The target is a DUF4369 domain-containing protein from Pedobacter. The site is a largely helical surface where hydrophobic side chains lie among charged ones, and the binder is a 116-residue nanobody.

Target sequence: MLKSFRIILPILFLSQIVMAQSEYVVLNTGDTIYCNFQKGKKGMLMFNPIAGGTMKPIIADSINAYFQRKDKCVFIAKKLPGEDKKKFLAVLEQGKVDLYQFSQSYRTGGFSISGMPGSNYGAGSVSSFDLYAKKINTDSLLAIKTNTILSKTSAKQRREAFNSLIGDDKELLDFFLAKDEFSVDVIRNTIMLYNKRNPIKQ

Starting nanobody: QVQLVESGGGLVQPGGRLRLSCAASGFIDDIYEYQWYRQSPGTERELVAAIFPGLGFADYGDSVKGRFTISRDNAKTTVYLEMNSLKPEDTATYYCSAEDPDGDYWGRGTQVTVSS

A model of the two together, with the target as the first chain:
Amino acid sequence: MLKSFRIILPILFLSQIVMAQSEYVVLNTGDTIYCNFQKGKKGMLMFNPIAGGTMKPIIADSINAYFQRKDKCVFIAKKLPGEDKKKFLAVLEQGKVDLYQFSQSYRTGGFSISGMPGSNYGAGSVSSFDLYAKKINTDSLLAIKTNTILSKTSAKQRREAFNSLIGDDKELLDFFLAKDEFSVDVIRNTIMLYNKRNPIKQ
Amino acid sequence: QVQLVESGGGLVQPGGRLRLSCAASGFIDDIYEYQWYRQSPGTERELVAAIFPGLGFADYGDSVKGRFTISRDNAKTTVYLEMNSLKPEDTATYYCSAEDPDGDYWGRGTQVTVSS
Repeated sequence: MLKSFRIILPILFLSQIVMAQSEYVVLNTGDTIYCNFQKGKKGMLMFNPIAGGTMKPIIADSINAYFQRKDKCVFIAKKLPGEDKKKFLAVLEQGKVDLYQFSQSYRTGGFSISGMPGSNYGAGSVSSFDLYAKKINTDSLLAIKTNTILSKTSAKQRREAFNSLIGDDKELLDFFLAKDEFSVDVIRNTIMLYNKRNPIKQ
Repeated sequence: QVQLVESGGGLVQPGGRLRLSCAASGFIDDIYEYQWYRQSPGTERELVAAIFPGLGFADYGDSVKGRFTISRDNAKTTVYLEMNSLKPEDTATYYCSAEDPDGDYWGRGTQVTVSS
């Protein structure tokens, strides 16, 4: 088991047996509750604890994280920069640098990024998505990429933020800068490579 | 399913060179890393070189940096290990491996012997 204090333990088993993966929520206390999911009124996602108890809504201010088997990724509750309320972000990469995606209309398994474990690549409409990243031992969630031109951050600011995340790996940063490409695939692959080259000790 | 087949091993004198090939077939679109490992009898497997197809970034073990080059033929999905300035301590069975989200795949290995 990794010595991460993050609430990501079940992700460690994603690569081998998808059908054996249990669905769960993680409470703000850090406790994991194994559960079933269903849609409630107006499409609100609900969970029902397997051990018994009352069915409850999946609300970002009340639930720290959840995993639904059909999504094939964990969603974690985070505040976006400059916002008061938490939103659920899909966890794309974890390590010294975490990579998250926020979508208003995300596709189930629709992250067409190589390396997404066991996901369904079915097509659906995505009206917007944004990439955010965070380095271990920092509080700052950084905007890295957006598909909207009305973003509060410039493309230069987002590129500089990304460079700062991997800047302690000079060889990788120099390679990335020479590549002169900042697509979603390049961003994700670079973070994955950074985390492999710079693992969390212990 | 991914299959990996190594070739190009053999006997070579110190200071010589060899080029190993690893032919990959099957469902290779999701592979994010190819590696060369080596193992001598009685030792643990040692990472020699890695290439990351999504970026084309290559990484090397300290003992081979500057002497070995990993590369990839995008058209045929073949991974190469160009080995120069070979030393007796490079004698080992060399294995190609690949990693995707579901796990690792391994070839059967090819023998490299560096001897006078």

Every structure and binding outcome here is computed, not measured. Numbering runs sequentially along each chain, without an antibody scheme. Replacements are always in the binder, and each step is compared with the best design so far.

## Step 1: positions 52, 56 and 102

We begin with F52Q/G56A/D102N. In the binder's CDR2, Phe52 rests against target Leu193 and Gly56 grazes target Phe175; Asp102 in CDR3 has no lasting partner. What is the binding outcome?

Prediction: a reduction, with no reliable pose. Lost hydrophobic packing at 52 or crowding at 56 could be responsible, but we cannot separate the three.

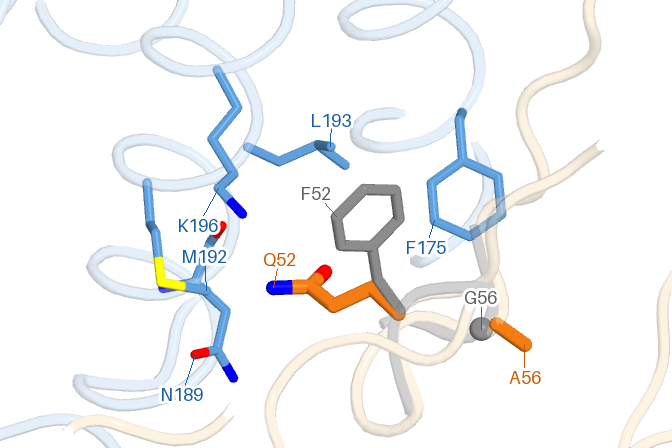
F52Q and G56A overlaid on the earlier pose near target Phe175 and Leu193, with old side chains gray, new ones orange and target residues blue. These views use one predicted model apiece and draw its polar contacts as dashes; only those that persist from model to model count as bonds in the text.

## Step 2: position 101

Binder Pro101, in CDR3, makes no steady contact. Briefly: P101K and binding?

Prediction: no real effect. The lysine finds no partner either, and we keep proline.

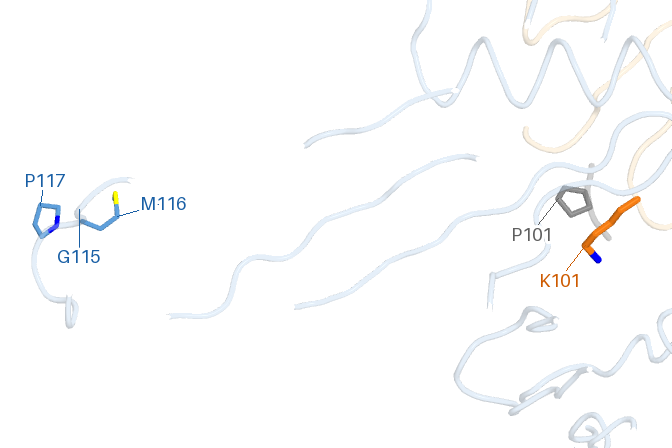
P101K near target Gly115, Met116 and Pro117.

## Step 3: positions 30, 101 and 102

In D30E/P101L/D102I, the binder's CDR1 residue Asp30 only brushes target Ser114, while Pro101 and Asp102 hold nothing. Does this variant bind worse?

Prediction: yes, worse, and its placement is uncertain. Such sparse contacts do not explain the loss.

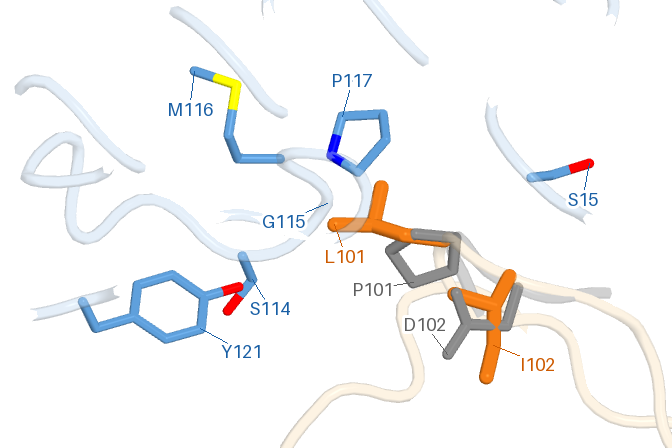
P101L and D102I overlaid on the earlier pose near target Ser114, Met116 and Pro117.

## Step 4: position 29

Binder Asp29, in CDR1, also just brushes target Ser114. What consequence does D29F have?

Prediction: binding becomes much weaker, with no dependable pose. The contacts offer no explanation; perhaps the bulky ring disturbs the loop.

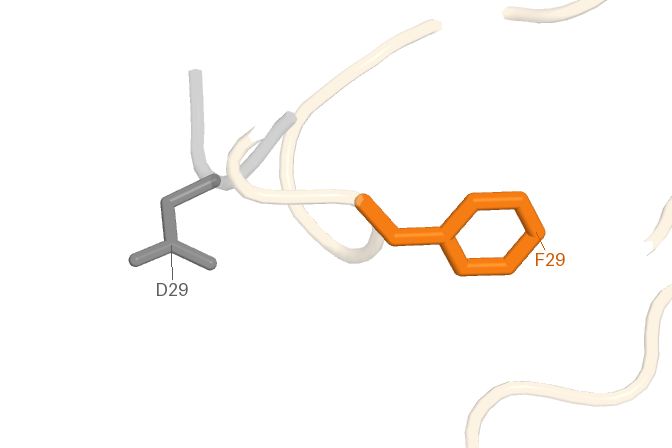
D29F overlaid on the earlier pose, with no target residue close enough to draw.

## Step 5: position 55

Binder Leu55, in CDR2, packs against target Phe175, Val186, Asn189, Thr190 and Leu193, and its backbone hydrogen-bonds to Lys179. What comes of L55H?

Prediction: a large reduction, and no convincing pose. A polar, flat imidazole probably suits this mostly hydrophobic patch poorly.

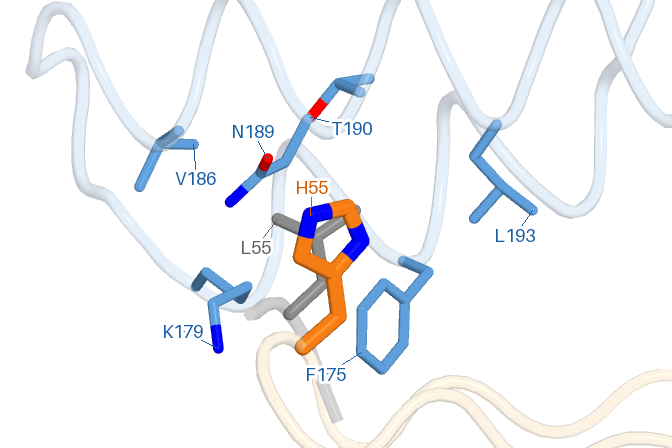
L55H among target Phe175, Val186 and Leu193.

## Step 6: positions 32, 55 and 59

Y32F/L55V/D59S changes Leu55 along with binder Tyr32, which lies on target Met192, and binder Asp59, which forms a salt bridge with target Arg197 but sits near the like-charged Glu171. The effect on binding?

Prediction: essentially none, so nothing is carried forward. In a shifted pose, Phe32 meets target Met192 and Lys196, and Ser59 scarcely reaches Arg197. Val55 retains Phe175, Asn189 and the backbone bond, suggesting that a smaller aliphatic residue can serve, at least in this combination.

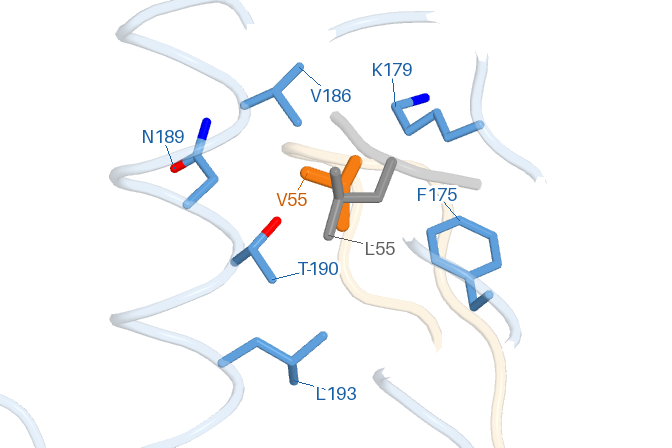
L55V beside target Phe175, Lys179 and Asn189.

## Step 7: position 29

D29S replaces the binder aspartate that grazes target Ser114. Is this variant worse at binding?

Prediction: no, they are comparable, and Asp29 stays. Serine has no steady contact. The trouble in step 4 was therefore probably phenylalanine's bulk or hydrophobicity, not the missing charge.

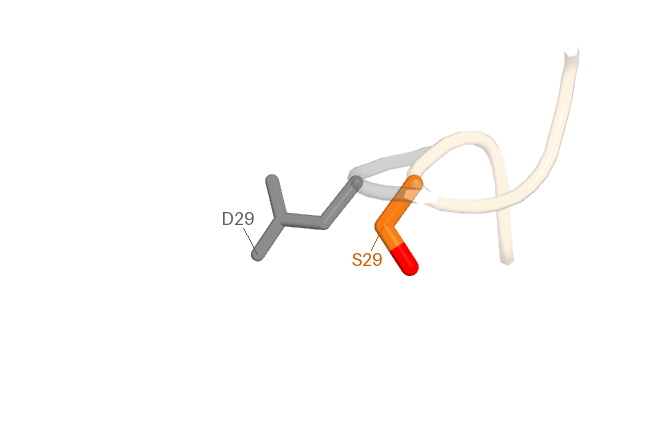
D29S, with no target residue within drawing range.

## Step 8: positions 33, 52 and 57

Binder Glu33, in CDR1, forms a salt bridge with target Lys196. Binder Phe52 touches target Leu193, and Phe57 spreads across Glu171, Leu172, Phe175, Leu193 and Arg197. What does E33Y/F52L/F57L do to binding?

Prediction: it becomes far weaker, without a trustworthy pose. Two rings and a salt bridge go together, so none can take the blame alone.

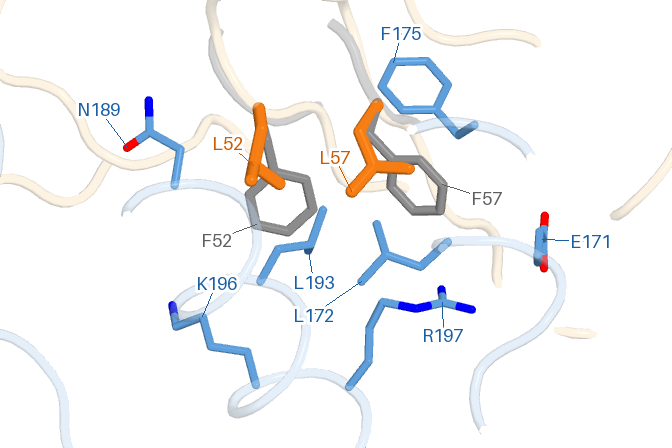
F52L and F57L overlaid on the earlier pose near target Leu172, Phe175 and Leu193.

## Step 9: position 102

Binder Asp102 has no stable partner. What is the outcome of D102Y?

Prediction: no meaningful shift, and we keep aspartate. Tyrosine also goes unpartnered, and the backbone bond from binder Leu55 to target Lys179 disappears without evident cost.

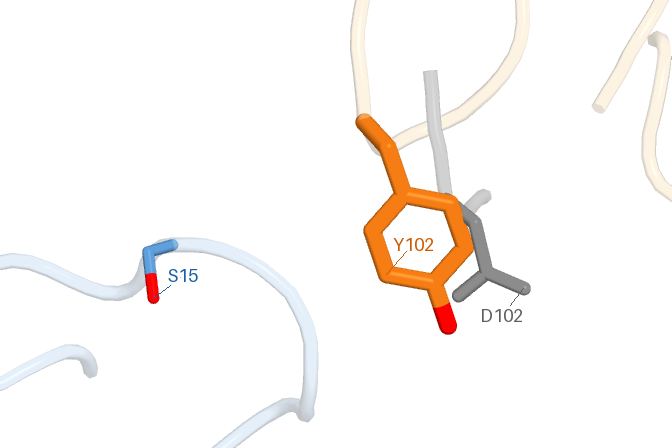
D102Y near target Ser15.

## Step 10: position 57

Binder Phe57 covers target Leu172, Phe175 and Leu193, flanked by Glu171 and Arg197. Briefly: F57Q and binding?

Prediction: it is severely impaired, and no pose is reliable. Glutamine presumably cannot replace the ring's broad nonpolar face, which would also fit step 8.

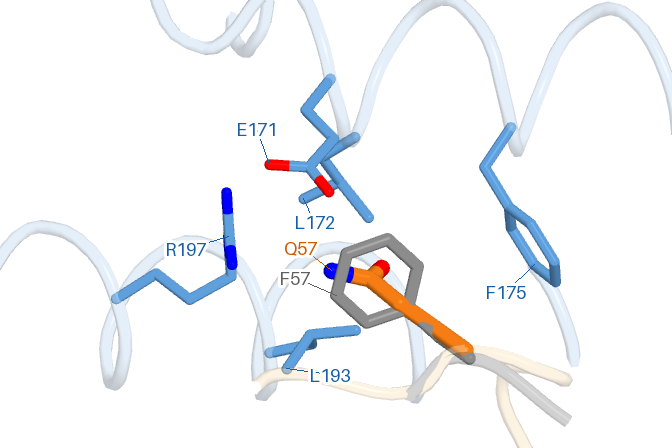
F57Q overlaid on the earlier pose near target Leu172, Phe175, Leu193 and Arg197.

## Step 11: position 56

Binder Gly56 lightly touches target Phe175. Does G56I bind worse than the best design so far?

Prediction: yes, far worse, with no settled placement. The loop may need glycine's backbone freedom or lack room for a side chain; the alanine variant in step 1 is consistent with either.

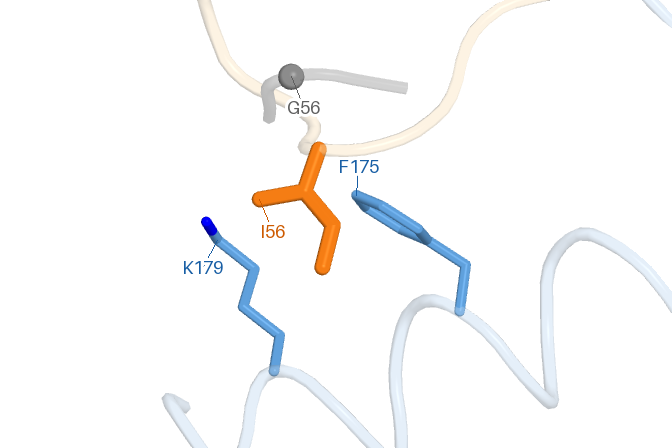
G56I overlaid on the earlier pose near target Phe175 and Lys179.

## Step 12: position 54

Binder Gly54, in the same loop, makes only glancing contact with target Asn189. What consequence does G54F have?

Prediction: binding becomes stronger, and this is now the best design so far. The pose shifts, and Phe54 lies against target Asp185, Val186 and Asn189. The ring probably covers helix surface that glycine left bare.

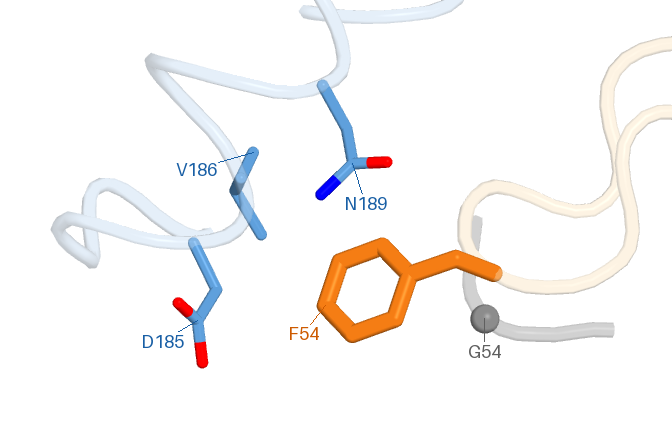
G54F beside target Asp185, Val186 and Asn189.

## Step 13: positions 29, 54 and 102

D29F/F54I/D102R replaces that ring, along with binder Asp29, now without a partner, and Asp102, which skims target Gln16. What is the binding outcome?

Prediction: a large reduction, with no credible pose. D29F was damaging alone, so we cannot tell whether isoleucine would serve at 54.

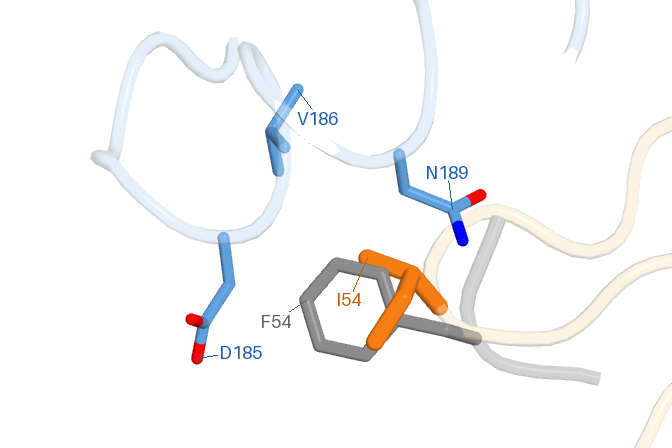
F54I beside target Asp185, Val186 and Asn189.

## Step 14: position 52

Binder Phe52 still rests on target Leu193. In short, how does F52H affect binding?

Prediction: it improves it, and His52 is carried forward. Histidine keeps Leu193 while packing against and hydrogen-bonding to target Asn189. Binder Glu33 gains packing with target Lys196, while Leu55 loses its packing with Lys179. A ring that also offers a polar partner seems to suit this mixed spot; the variants with ringless glutamine or leucine fared worse, though both carried other replacements.

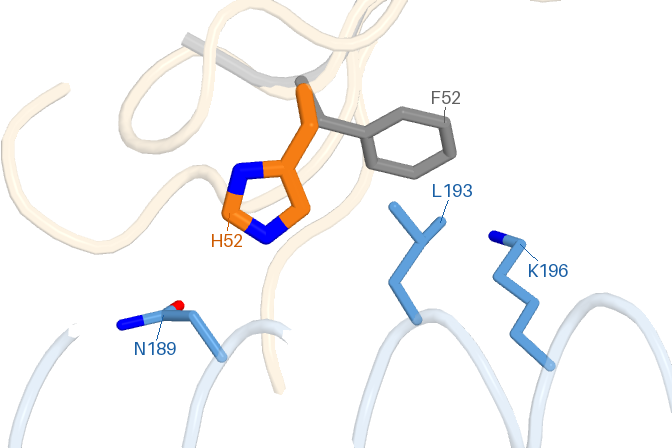
F52H beside target Asn189, Leu193 and Lys196.

## Step 15: positions 52, 54 and 103

H52F/F54G/G103R changes binder His52, bonded to target Asn189, Phe54, lying by target Val186, and Gly103, which holds nothing. Is this variant worse?

Prediction: yes, much worse. Phe52 keeps only Leu193, while Gly54 and Arg103 merely graze target Asn189 and Gln16 respectively. Binder Leu55 regains target Phe175, but undoing both earlier gains probably outweighs that. The arginine's share is unknown.

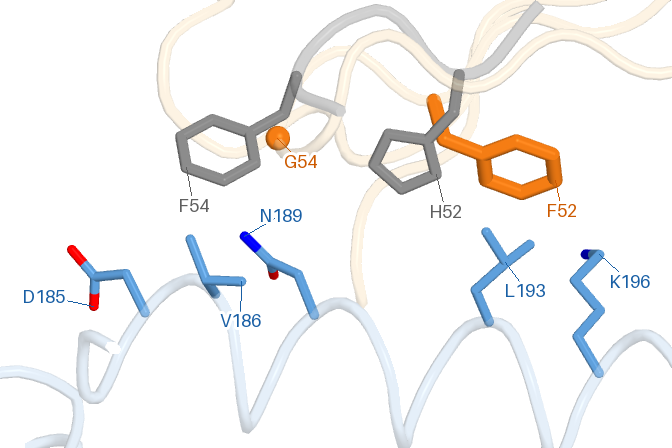
H52F and F54G near target Val186, Asn189 and Leu193.

## Step 16: positions 54, 55 and 59

Binder Phe54 and Leu55 together cover target Asp185, Val186, Asn189 and Leu193, while Asp59 pairs with target Arg197. What follows from F54G/L55G/D59S?

Prediction: binding becomes far weaker, and the pose is uncertain. D59S was tolerated within step 6, so stripping two hydrophobic side chains is the likelier cause.

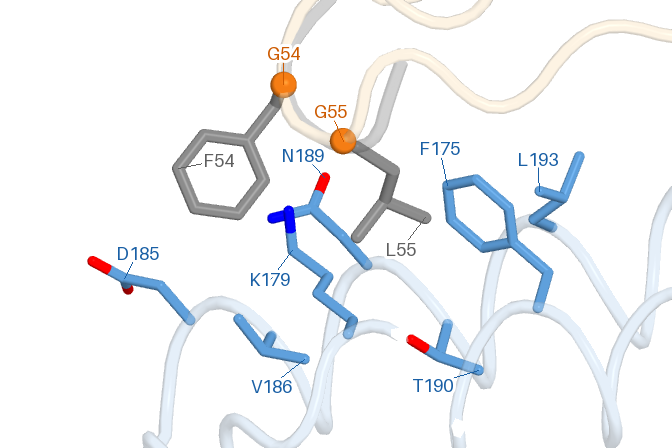
F54G and L55G overlaid on the earlier pose near target Val186, Asn189 and Leu193.

## Step 17: positions 58, 101 and 102

In A58R/P101K/D102L, none of the three outgoing binder residues has a steady contact. What is the binding outcome?

Prediction: an improvement, and all three are carried forward. Lys101 forms a salt bridge with Glu93 on a target strand, despite the like-charged Arg188 nearby; Arg58 and Leu102 find no lasting partners. The bridge is a plausible reason, but P101K alone made no difference in step 2, so it may depend on the shifted pose or the accompanying replacements.

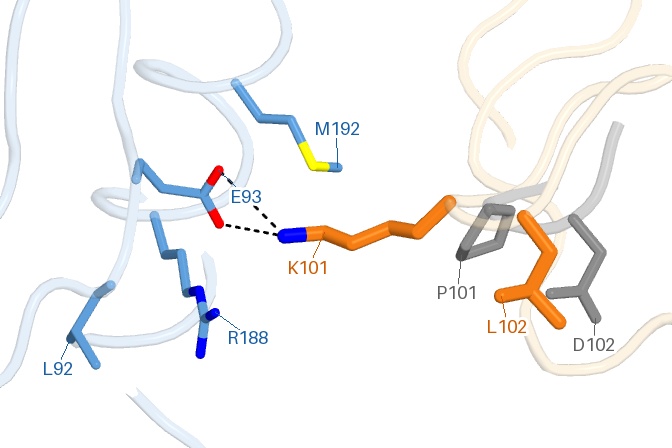
P101K and D102L near target Glu93, Arg188 and Met192.

## Step 18: position 33

Binder Glu33 both packs against target Lys196 and forms a salt bridge with it. Briefly: E33Y and binding?

Prediction: no appreciable effect, so Glu33 stays. Tyrosine lies against target Leu193 and Lys196, and that packing may offset the lost charge pair.

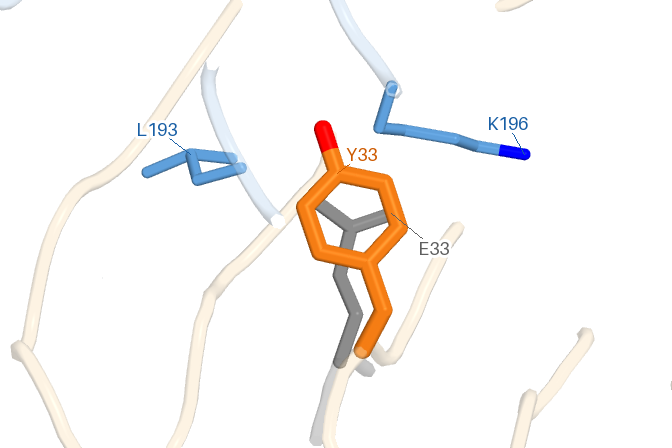
E33Y beside target Leu193 and Lys196.

## What the target wants

The best design overall comes from step 17 and carries F52H/G54F/A58R/P101K/D102L. It is predicted to bind far better than the start, with moderate confidence in the modelled interface.

Final nanobody: QVQLVESGGGLVQPGGRLRLSCAASGFIDDIYEYQWYRQSPGTERELVAAIHPFLGFRDYGDSVKGRFTISRDNAKTTVYLEMNSLKPEDTATYYCSAEDKLGDYWGRGTQVTVSS

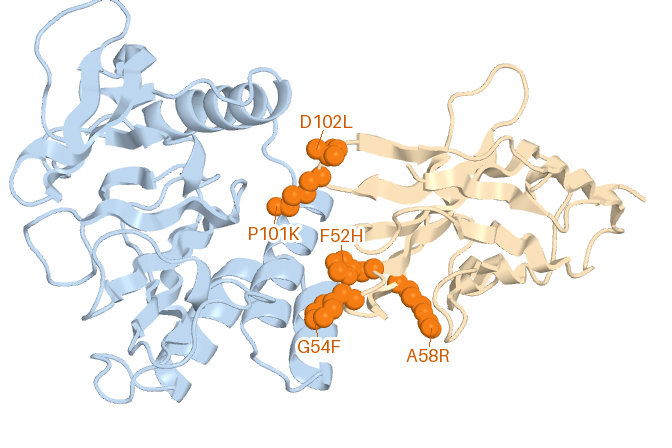
The final complex, with target pale blue, binder pale orange and side chains that differ from the start as orange spheres.

The predictions favor an interface carried by the binder's CDR2: a hydrogen-bonding ring at 52 for target Asn189 and Leu193, phenylalanine at 54 over Val186, an aliphatic residue at 55, glycine at 56, and phenylalanine at 57 across Leu172, Phe175 and Leu193.

Around this core, binder Tyr32 rests on target Met192, and charges pair up: binder Glu33 and Glu99 with target Lys196, Asp59 with Arg197, and Lys101 with Glu93. The pairs at 33 and 59 appear negotiable, and the value of Lys101 seems to depend on context.

The predictions argue against polar replacements at 55 or 57, bulk at 56, a return to glycine at 54, and phenylalanine at 29, even though that position hardly meets the target.